Editing a minibinder against a bacterial kinase

The binder covered a largely helical surface of a bacterial kinase, where leucine side chains lie among charged and polar residues. It was a 76-residue minibinder that met this surface mainly with its third and fourth helices. All structures and outcomes here come from computation, and no affinity was measured.

Target sequence: MLHSHFSWQAVFMHINPDHFLQTENGRIINAELNRLAWQRAHLALSEALLATPKPSRLYLLIGAQGAGKSTWAKSTLLVEPGAVIFDAILVQRCERESLIKAAKKHGVDVVATWFTTSLEDCLARNQLRPDDEMVPENAIRNVFKALQPPRLSEGFTEILVVDAQASENAQSSKD

Starting binder: MRFLRRMERAILRKLKLTRAQRRELRAAFEEAIEEEEEEEGEEEEELEAILAALAFLLSQGFSRRKAFEAIYEFLR

Predicted complex (target, then binder):
């Protein structure tokens, strides 16, 4: 069963399980839909890792909702179009382990992209989002409770720290 | 290993493989998940199997779209 609004190339460069929730034909409901979305994200990653030429790097985005992950991913792909970005809430190291192992097995370096946006800033940014994109505050708080910072020992070639305050926009003029 | 067997059967149903290709597919699965990782890390086992299946199909000359779609429809 093929999804009609499935964007072939975009799926493999900016991988997000939520992208597969919108393309389902309605046979999957609730928890099964989420599990299926993650399996399909893994398939998208597999396709990307087997590309010719190989991806320049795999970026694993680590941070809560409101941290700026999607904006960072879009900007990065404009500058580094050969990159692959796995944009999901990868809070625990065990969730990251399989992704790192697969990439390294195929000769693709993995960069942890660690978003250090504070809980308060994530909550504040969430309140500024359109109503249809806003998440409950508890969702953000739960992610902060569970987040395990990346460590080089997980197999990352590099840990890139992204400070949303340093990325500017209108908010930098207030500080 | 139930995930691997189900995926193998789905691929065989969707794509025509020779007897030699079927044997090689099974060997690729076993190589990709060589340690008896046991039933822990269900997510890790699934990714390895998906990767092995996709890599194998591409190595056999199937188009990227056909290989992707065969696995995609199995992931139901």
């Amino acid at each position: 069963m093929l999804h009609s609004h499935f964007s072939w190339q975009a799926v493999f460069m900016h991988i997000n399980p939520d992208h597969f929730l919108q393309t389902e034909n309605g046979r999957i409901i609730n928890a099964e839909l989420n599990r299926l979305a993650w399996q399909r994200a893994h398939l998208a990653l597999s396709e990307a890792l087997l590309a010719t030429p190989k991806p320049s790097r795999l970026y694993l985005l680590i941070g809560a909702q409101g941290a700026g992950k999607s904006t960072w991913a879009k900007s990065t792909l404009l500058v580094e179009p050969g990159a692959v970005i796995f944009d999901a809430i990868l809070v625990q190291r065990c969730e990251r382990e399989s992704l790192i192992k697969a990439a390294k097995k195929h000769g693709v370096d993995v960069v942890a992209t660690w978003f250090t946006t504070s809980l308060e800033d994530c909550l504040a940014r969430n309140q500024l989002r359109p109503d249809d994109e806003m998440v409950p505050e508890n969702a953000i708080r739960n992610v902060f409770k569970a987040l395990q910072p990346p460590r080089l020992s997980e197999g990352f070639t590099e840990i890139l720290v992204v400070d949303a305050q340093a990325s500017e926009n209108a908010q930098s003029s207030k500080d | 290993m139930r995930f691997l067997r189900r995926m193998e059967r789905a691929i065989l149903r969707k794509l025509k493989l020779t007897r030699a290709q079927r044997r090689e597919l099974r060997a690729a699965f076993e190589e990709a998940i060589e340690e008896e990782e046991e039933e822990e890390g269900e997510e890790e086992e699934e990714l390895e199997a998906i990767l092995a299946a996709l890599a194998f199909l591409l190595s056999q000359g199937f188009s990227r779209r056909k290989a992707f779609e065969a696995i995609y429809e199995f992931l139901r």

Each candidate was compared with the parent sequence, meaning the best design up to that point. Edits always refer to the binder.

Candidate 1 was Leu47Asn + Glu69Ala. Leu47 in helix 3 rested against target His42, Ser98 and Leu99, while Glu69 in helix 4 had no steady target contact. Predicted binding was greatly reduced, and the edits were dropped. The binder could not be placed reliably. Burying a polar amide in place of leucine was probably costly, although the edits were not tested separately.

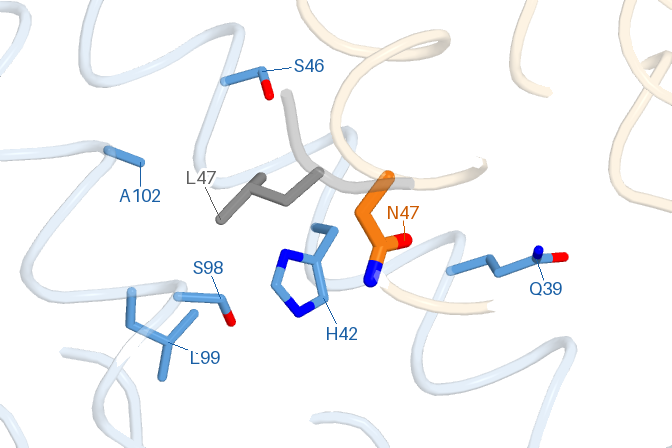
Leu47Asn near target His42, Ser98 and Leu99, with the old side chain gray, the new one orange and target residues blue. Dashes in these pictures mark polar contacts in a single prediction; only those that persist from model to model count as bonds in the text.

Candidate 2 combined Leu47Phe + Phe68Val. Leu47 lay on the patch just described, and Phe68 in helix 4 touched target Trp8, Phe12 and Leu43. Predicted binding was greatly improved, making this the parent sequence. Phe47 kept leucine's partners and added target Leu45 and Ala102, while Val68 lay against target Glu47. Binder Ile50 also reached target Gln39 and His42, though salt bridges to target Lys105 and Glu47 disappeared. The ring plausibly filled the pocket between two target helices more completely, but the gain belongs to the pair.

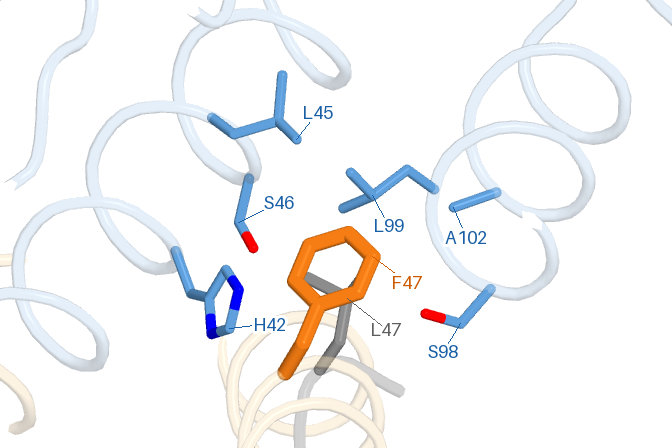
Leu47Phe among target His42, Leu45, Ser98, Leu99 and Ala102.

Candidate 3 carried Glu42Tyr + Glu43His + Val68Asn. In helix 3, Glu42 formed a salt bridge with target Arg35 and Glu43 grazed target His42; Val68 touched target Glu47. The combination was predicted to be very damaging and was discarded. Tyr42 only brushed target Cys94, His43 had no steady partner, and Asn68 hydrogen-bonded to target Glu47. Binder Leu75 also lost contact with target Arg40. The new hydrogen bond apparently did not offset the losses, but no single edit can be blamed.

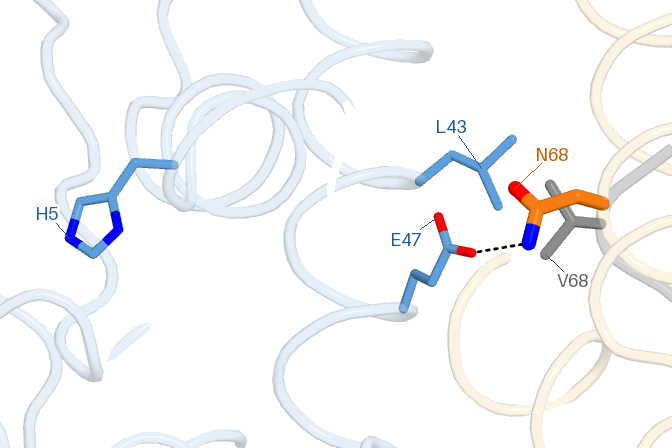
Val68Asn beside target His5, Leu43 and Glu47.

Candidate 4 made the edit Glu35Val, at a loop position without a steady target contact. Predicted binding was essentially unchanged, so the parent sequence stayed. Val35 just reached target Lys101, probably too lightly to matter.

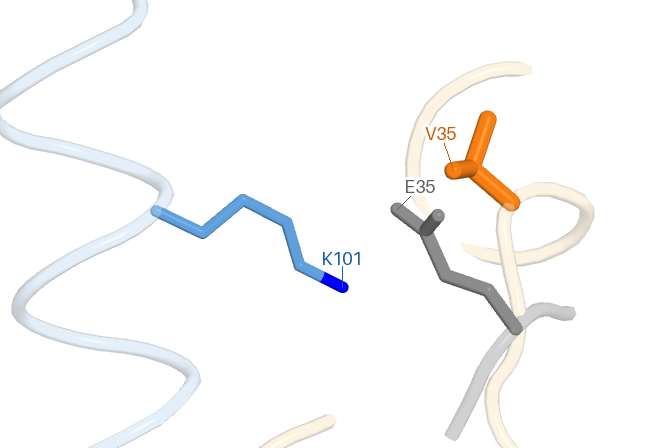
Glu35Val near target Lys101.

Candidate 5 introduced Phe3Met in helix 1, where the ring had only grazed target Gln39. Predicted binding was reduced, and Phe3 was kept. Met3 had no steady target contact, binder Ile50 left target His42, and binder Leu75 lost its backbone hydrogen bond to target Arg40. The direct contacts explain little here; the ring may have helped hold the binder's helices in position.

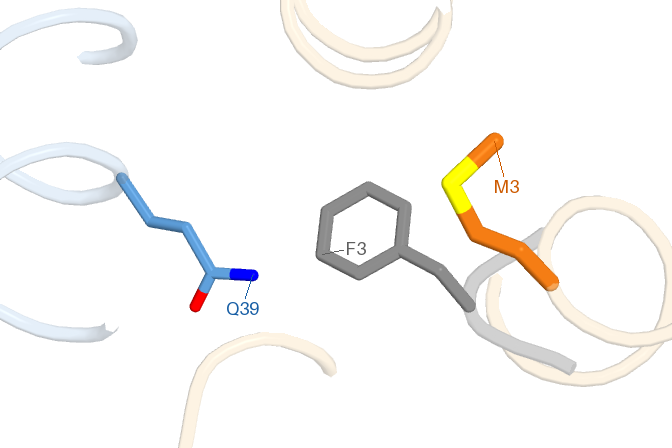
Phe3Met near target Gln39.

Candidate 6 was Glu44Phe + Arg64Asn + Tyr72Glu. Glu44 in helix 3 touched target Cys94 and Ser98 and hydrogen-bonded to the backbone of target Glu95. In helix 4, Arg64 hydrogen-bonded to the backbone of target Glu47 and Leu50, and Tyr72 lay on target Arg40 and Leu43. This set was predicted to be severely damaging and was not carried forward. No dependable binding mode emerged. Asparagine may be too short to reach arginine's partners, but either of the other edits could also have been responsible.

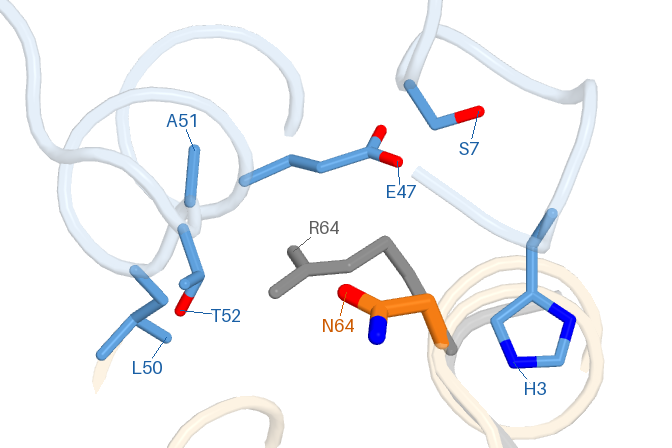
Arg64Asn laid onto the parent sequence's pose, near target Glu47, Leu50, Ala51 and Thr52.

Candidate 7 tested Phe47Val alone. Phe47 sat among target His42, Leu45, Ser98, Leu99 and Ala102. Predicted binding was sharply reduced, and the parent sequence stood. The model no longer settled on a trustworthy complex. Valine is hydrophobic but short, so this pocket seemed to need reach and bulk as well. Its branching close to the backbone also suits helices less well.

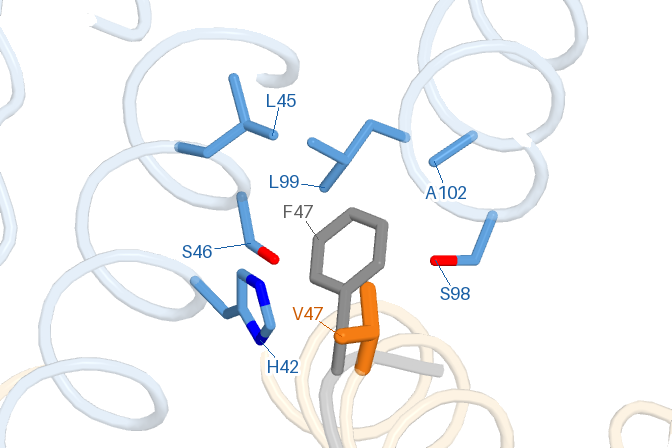
Phe47Val among target His42, Leu45, Ser98, Leu99 and Ala102.

Candidate 8 reversed the last residue's charge with Arg76Asp. Arg76 had made glancing contact with target Leu36 and Arg40. The edit was predicted to be tolerated, with no clear gain, and was not adopted. Asp76 formed a salt bridge with target Arg40, and binder Arg64 regained one with target Glu47. However, binder Leu75 left target Arg40 and binder Ile50 left target Gln39, so gains and losses may have cancelled.

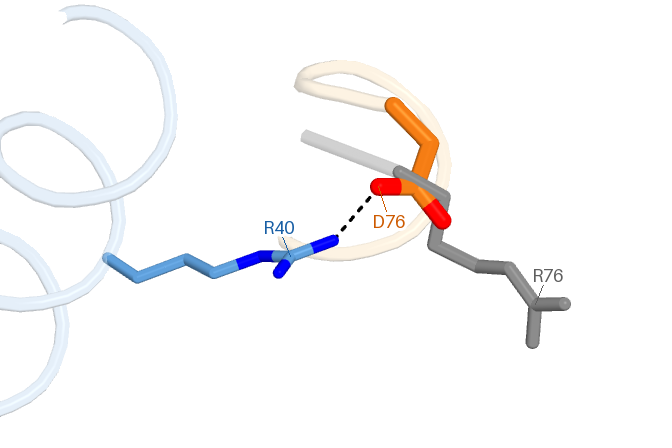
Arg76Asp beside target Arg40.

Candidate 9 brought together Phe47Met + Glu48Gln + Leu54Val, all in helix 3. Phe47 occupied its pocket, Glu48 had no steady partner, and Leu54 lay across target Ser46, Glu47 and Leu50. Predicted binding was reduced by a wide margin, and all three were set aside. The binder's placement became uncertain. A flexible methionine for the ring and a shorter side chain at 54 could each have weakened the packing.

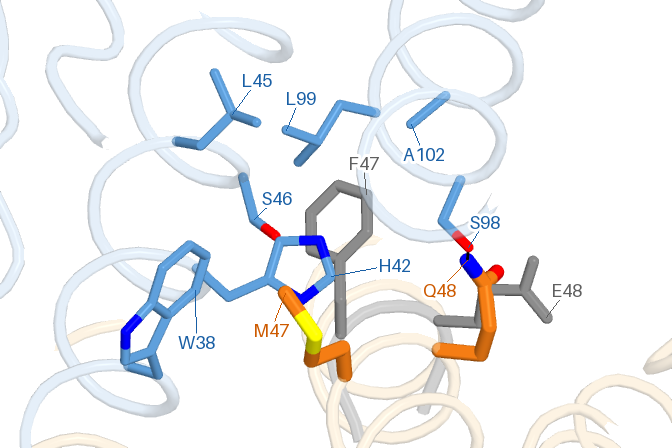
Phe47Met + Glu48Gln near target His42, Leu45, Ser98, Leu99 and Ala102.

Candidate 10 made the edit Ile50Met in helix 3, where isoleucine touched target Gln39, His42 and Leu43. It was predicted to be advantageous and became the parent sequence. Met50 packed against target Leu43, and binder Leu51 recovered a contact with target His106. Binder Glu42 lost its salt bridge to target Arg35, and binder Leu75 its hydrogen bond to target Arg40, so neither appeared essential. The contacts alone do not explain the gain, though an unbranched side chain may have let the helix seat better.

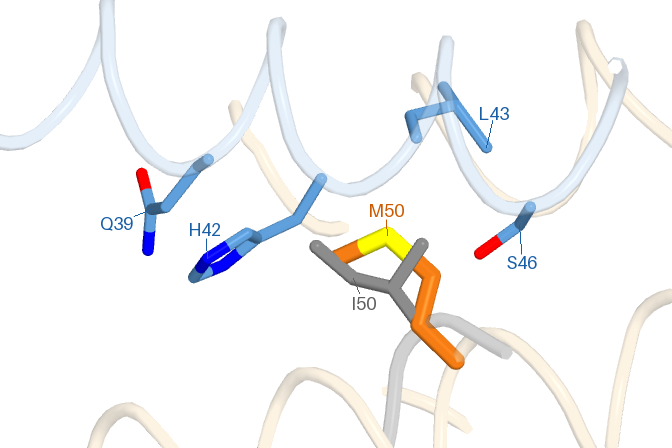
Ile50Met beside target Gln39, His42, Leu43 and Ser46.

Candidate 11 was Glu44Ala + Phe74Tyr + Leu75Ile. Glu44 rested on target Ser98. In helix 4, Phe74 had no steady target contact and Leu75 touched target Gln39 and Arg40. Predicted binding was improved, and all three edits entered the parent sequence. Ala44 only skimmed target Ser98, Tyr74 brushed target Gln39, and Ile75 added target Leu43 to leucine's contacts. That extra nonpolar packing may have helped, as might removing an acid near the target's glutamates, but neither effect was isolated.

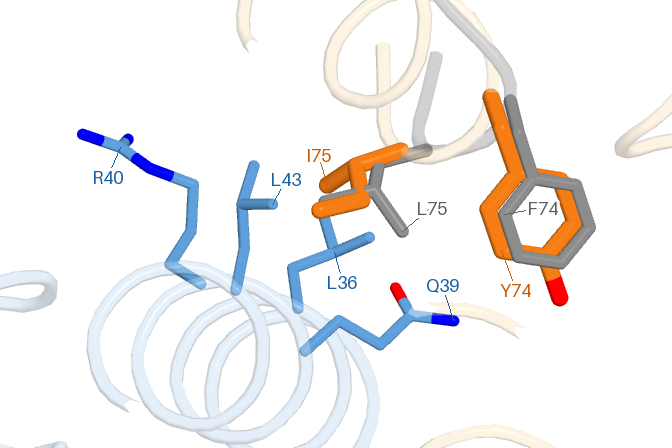
Leu75Ile + Phe74Tyr near target Leu36, Gln39, Arg40 and Leu43.

Candidate 12 combined Glu48Asp + Ala55Leu + Tyr74Glu. Glu48 lightly touched target Ser98 and Lys101, Ala55 in helix 3 sat against target Leu50, and Tyr74 grazed target Gln39. Together they were predicted to be highly damaging, so none was kept. No credible bound arrangement was found. Leucine may have crowded a spot that alanine already filled, though the other edits could have destabilized the binder's helices.

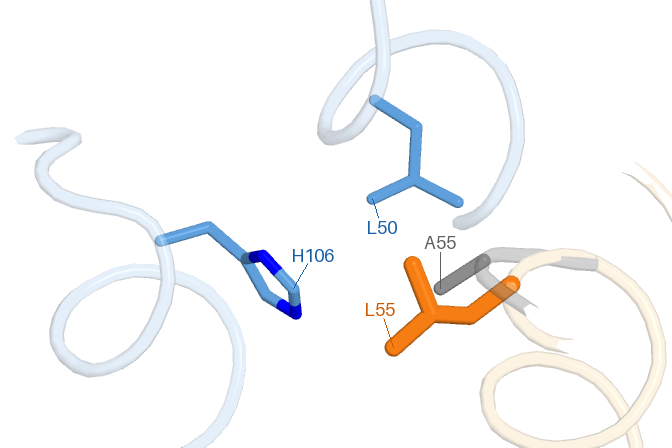
Ala55Leu near target Leu50 and His106.

Candidate 13 tried Glu43Met, where the glutamate had only slight contact with target His42. Predicted binding was about the same, and Glu43 remained. Met43 lay against target Trp38 and His42, and binder Val68 picked up target Leu43. Added packing at this presumably exposed edge seemed to be worth little.

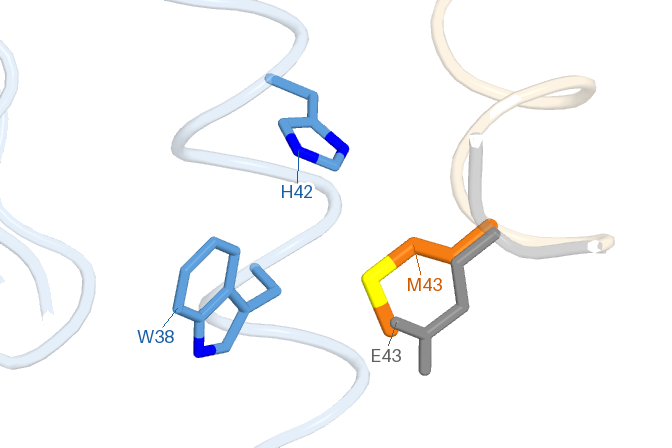
Glu43Met beside target Trp38 and His42.

Candidate 14 was Ile75Tyr. Ile75 nestled against target Gln39, Arg40 and Leu43. Predicted binding was heavily reduced, and the isoleucine was retained. Tyr75 touched only target Gln39. Binder Ile71 lost target Leu43, although binder Val68 gained it, and binder Glu46 no longer packed on target Gln39. The ring was probably too large for a site that had accepted leucine and isoleucine.

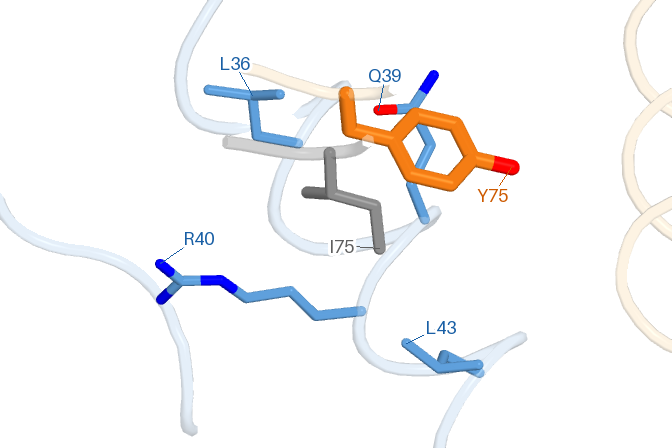
Ile75Tyr near target Leu36, Gln39, Arg40 and Leu43.

Candidate 15 made the edit Tyr72Ser. Tyr72 hydrogen-bonded to target Arg40 and lay on both that residue and target Leu43. The edit was predicted to be tolerated, without displacing the parent sequence. Ser72 made only faint contact with target Leu43, while binder Glu35 gained a salt bridge with target Lys101. Either the ring contributed less than its contacts suggested, or the new bridge compensated.

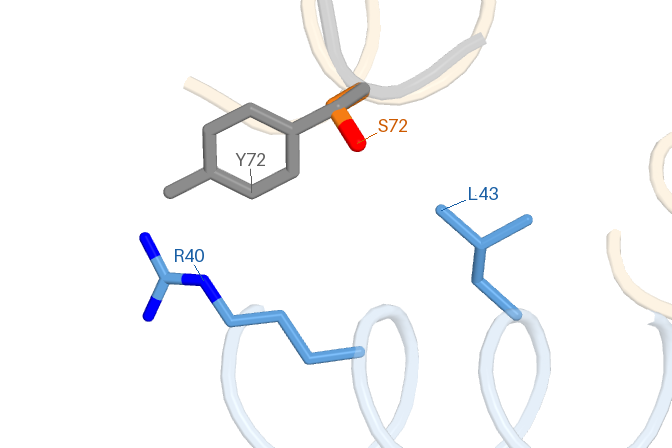
Tyr72Ser beside target Arg40 and Leu43.

The best design overall was candidate 11, carrying Glu44Ala + Leu47Phe + Ile50Met + Phe68Val + Phe74Tyr + Leu75Ile. Its predicted binding was greatly improved over the start, and its interface was modelled with confidence.

Final binder: MRFLRRMERAILRKLKLTRAQRRELRAAFEEAIEEEEEEEGEEAEEFEAMLAALAFLLSQGFSRRKAVEAIYEYIR

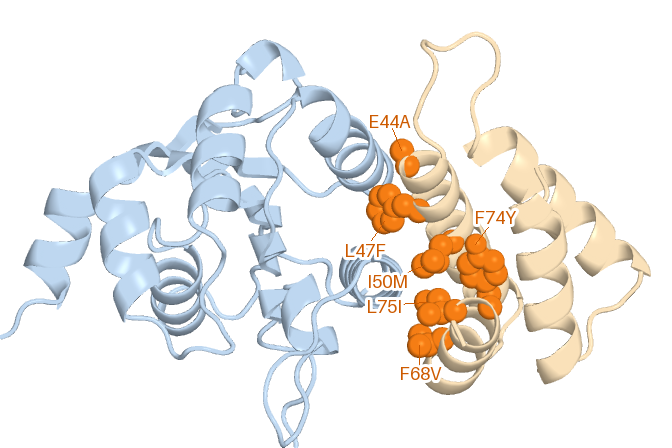
The final complex, with the target pale blue, the binder pale orange and side chains that differ from the start as orange spheres.

Against this target, the predictions favored well-fitted hydrophobic side chains. They preferred phenylalanine at binder position 47, in the pocket of target His42, Leu45, Ser98, Leu99 and Ala102. Around target Leu43 they favored methionine at 50 and a compact aliphatic residue at 75, alongside Ile71. Binder Leu51, Leu54, Ala55 and Leu58 covered target Leu50, and binder Arg64 hydrogen-bonded to the nearby target backbone, although none of these was varied alone.

The predictions argued against valine at 47, tyrosine at 75 and methionine in place of Phe3. With less certainty, because other edits came along, they also disfavored a polar residue at 47, more bulk at 55 and shorter side chains at 54 or 64. Binder positions 35, 43, 72 and 76 each accepted a very different residue, and new contacts at these edges brought no clear predicted gain.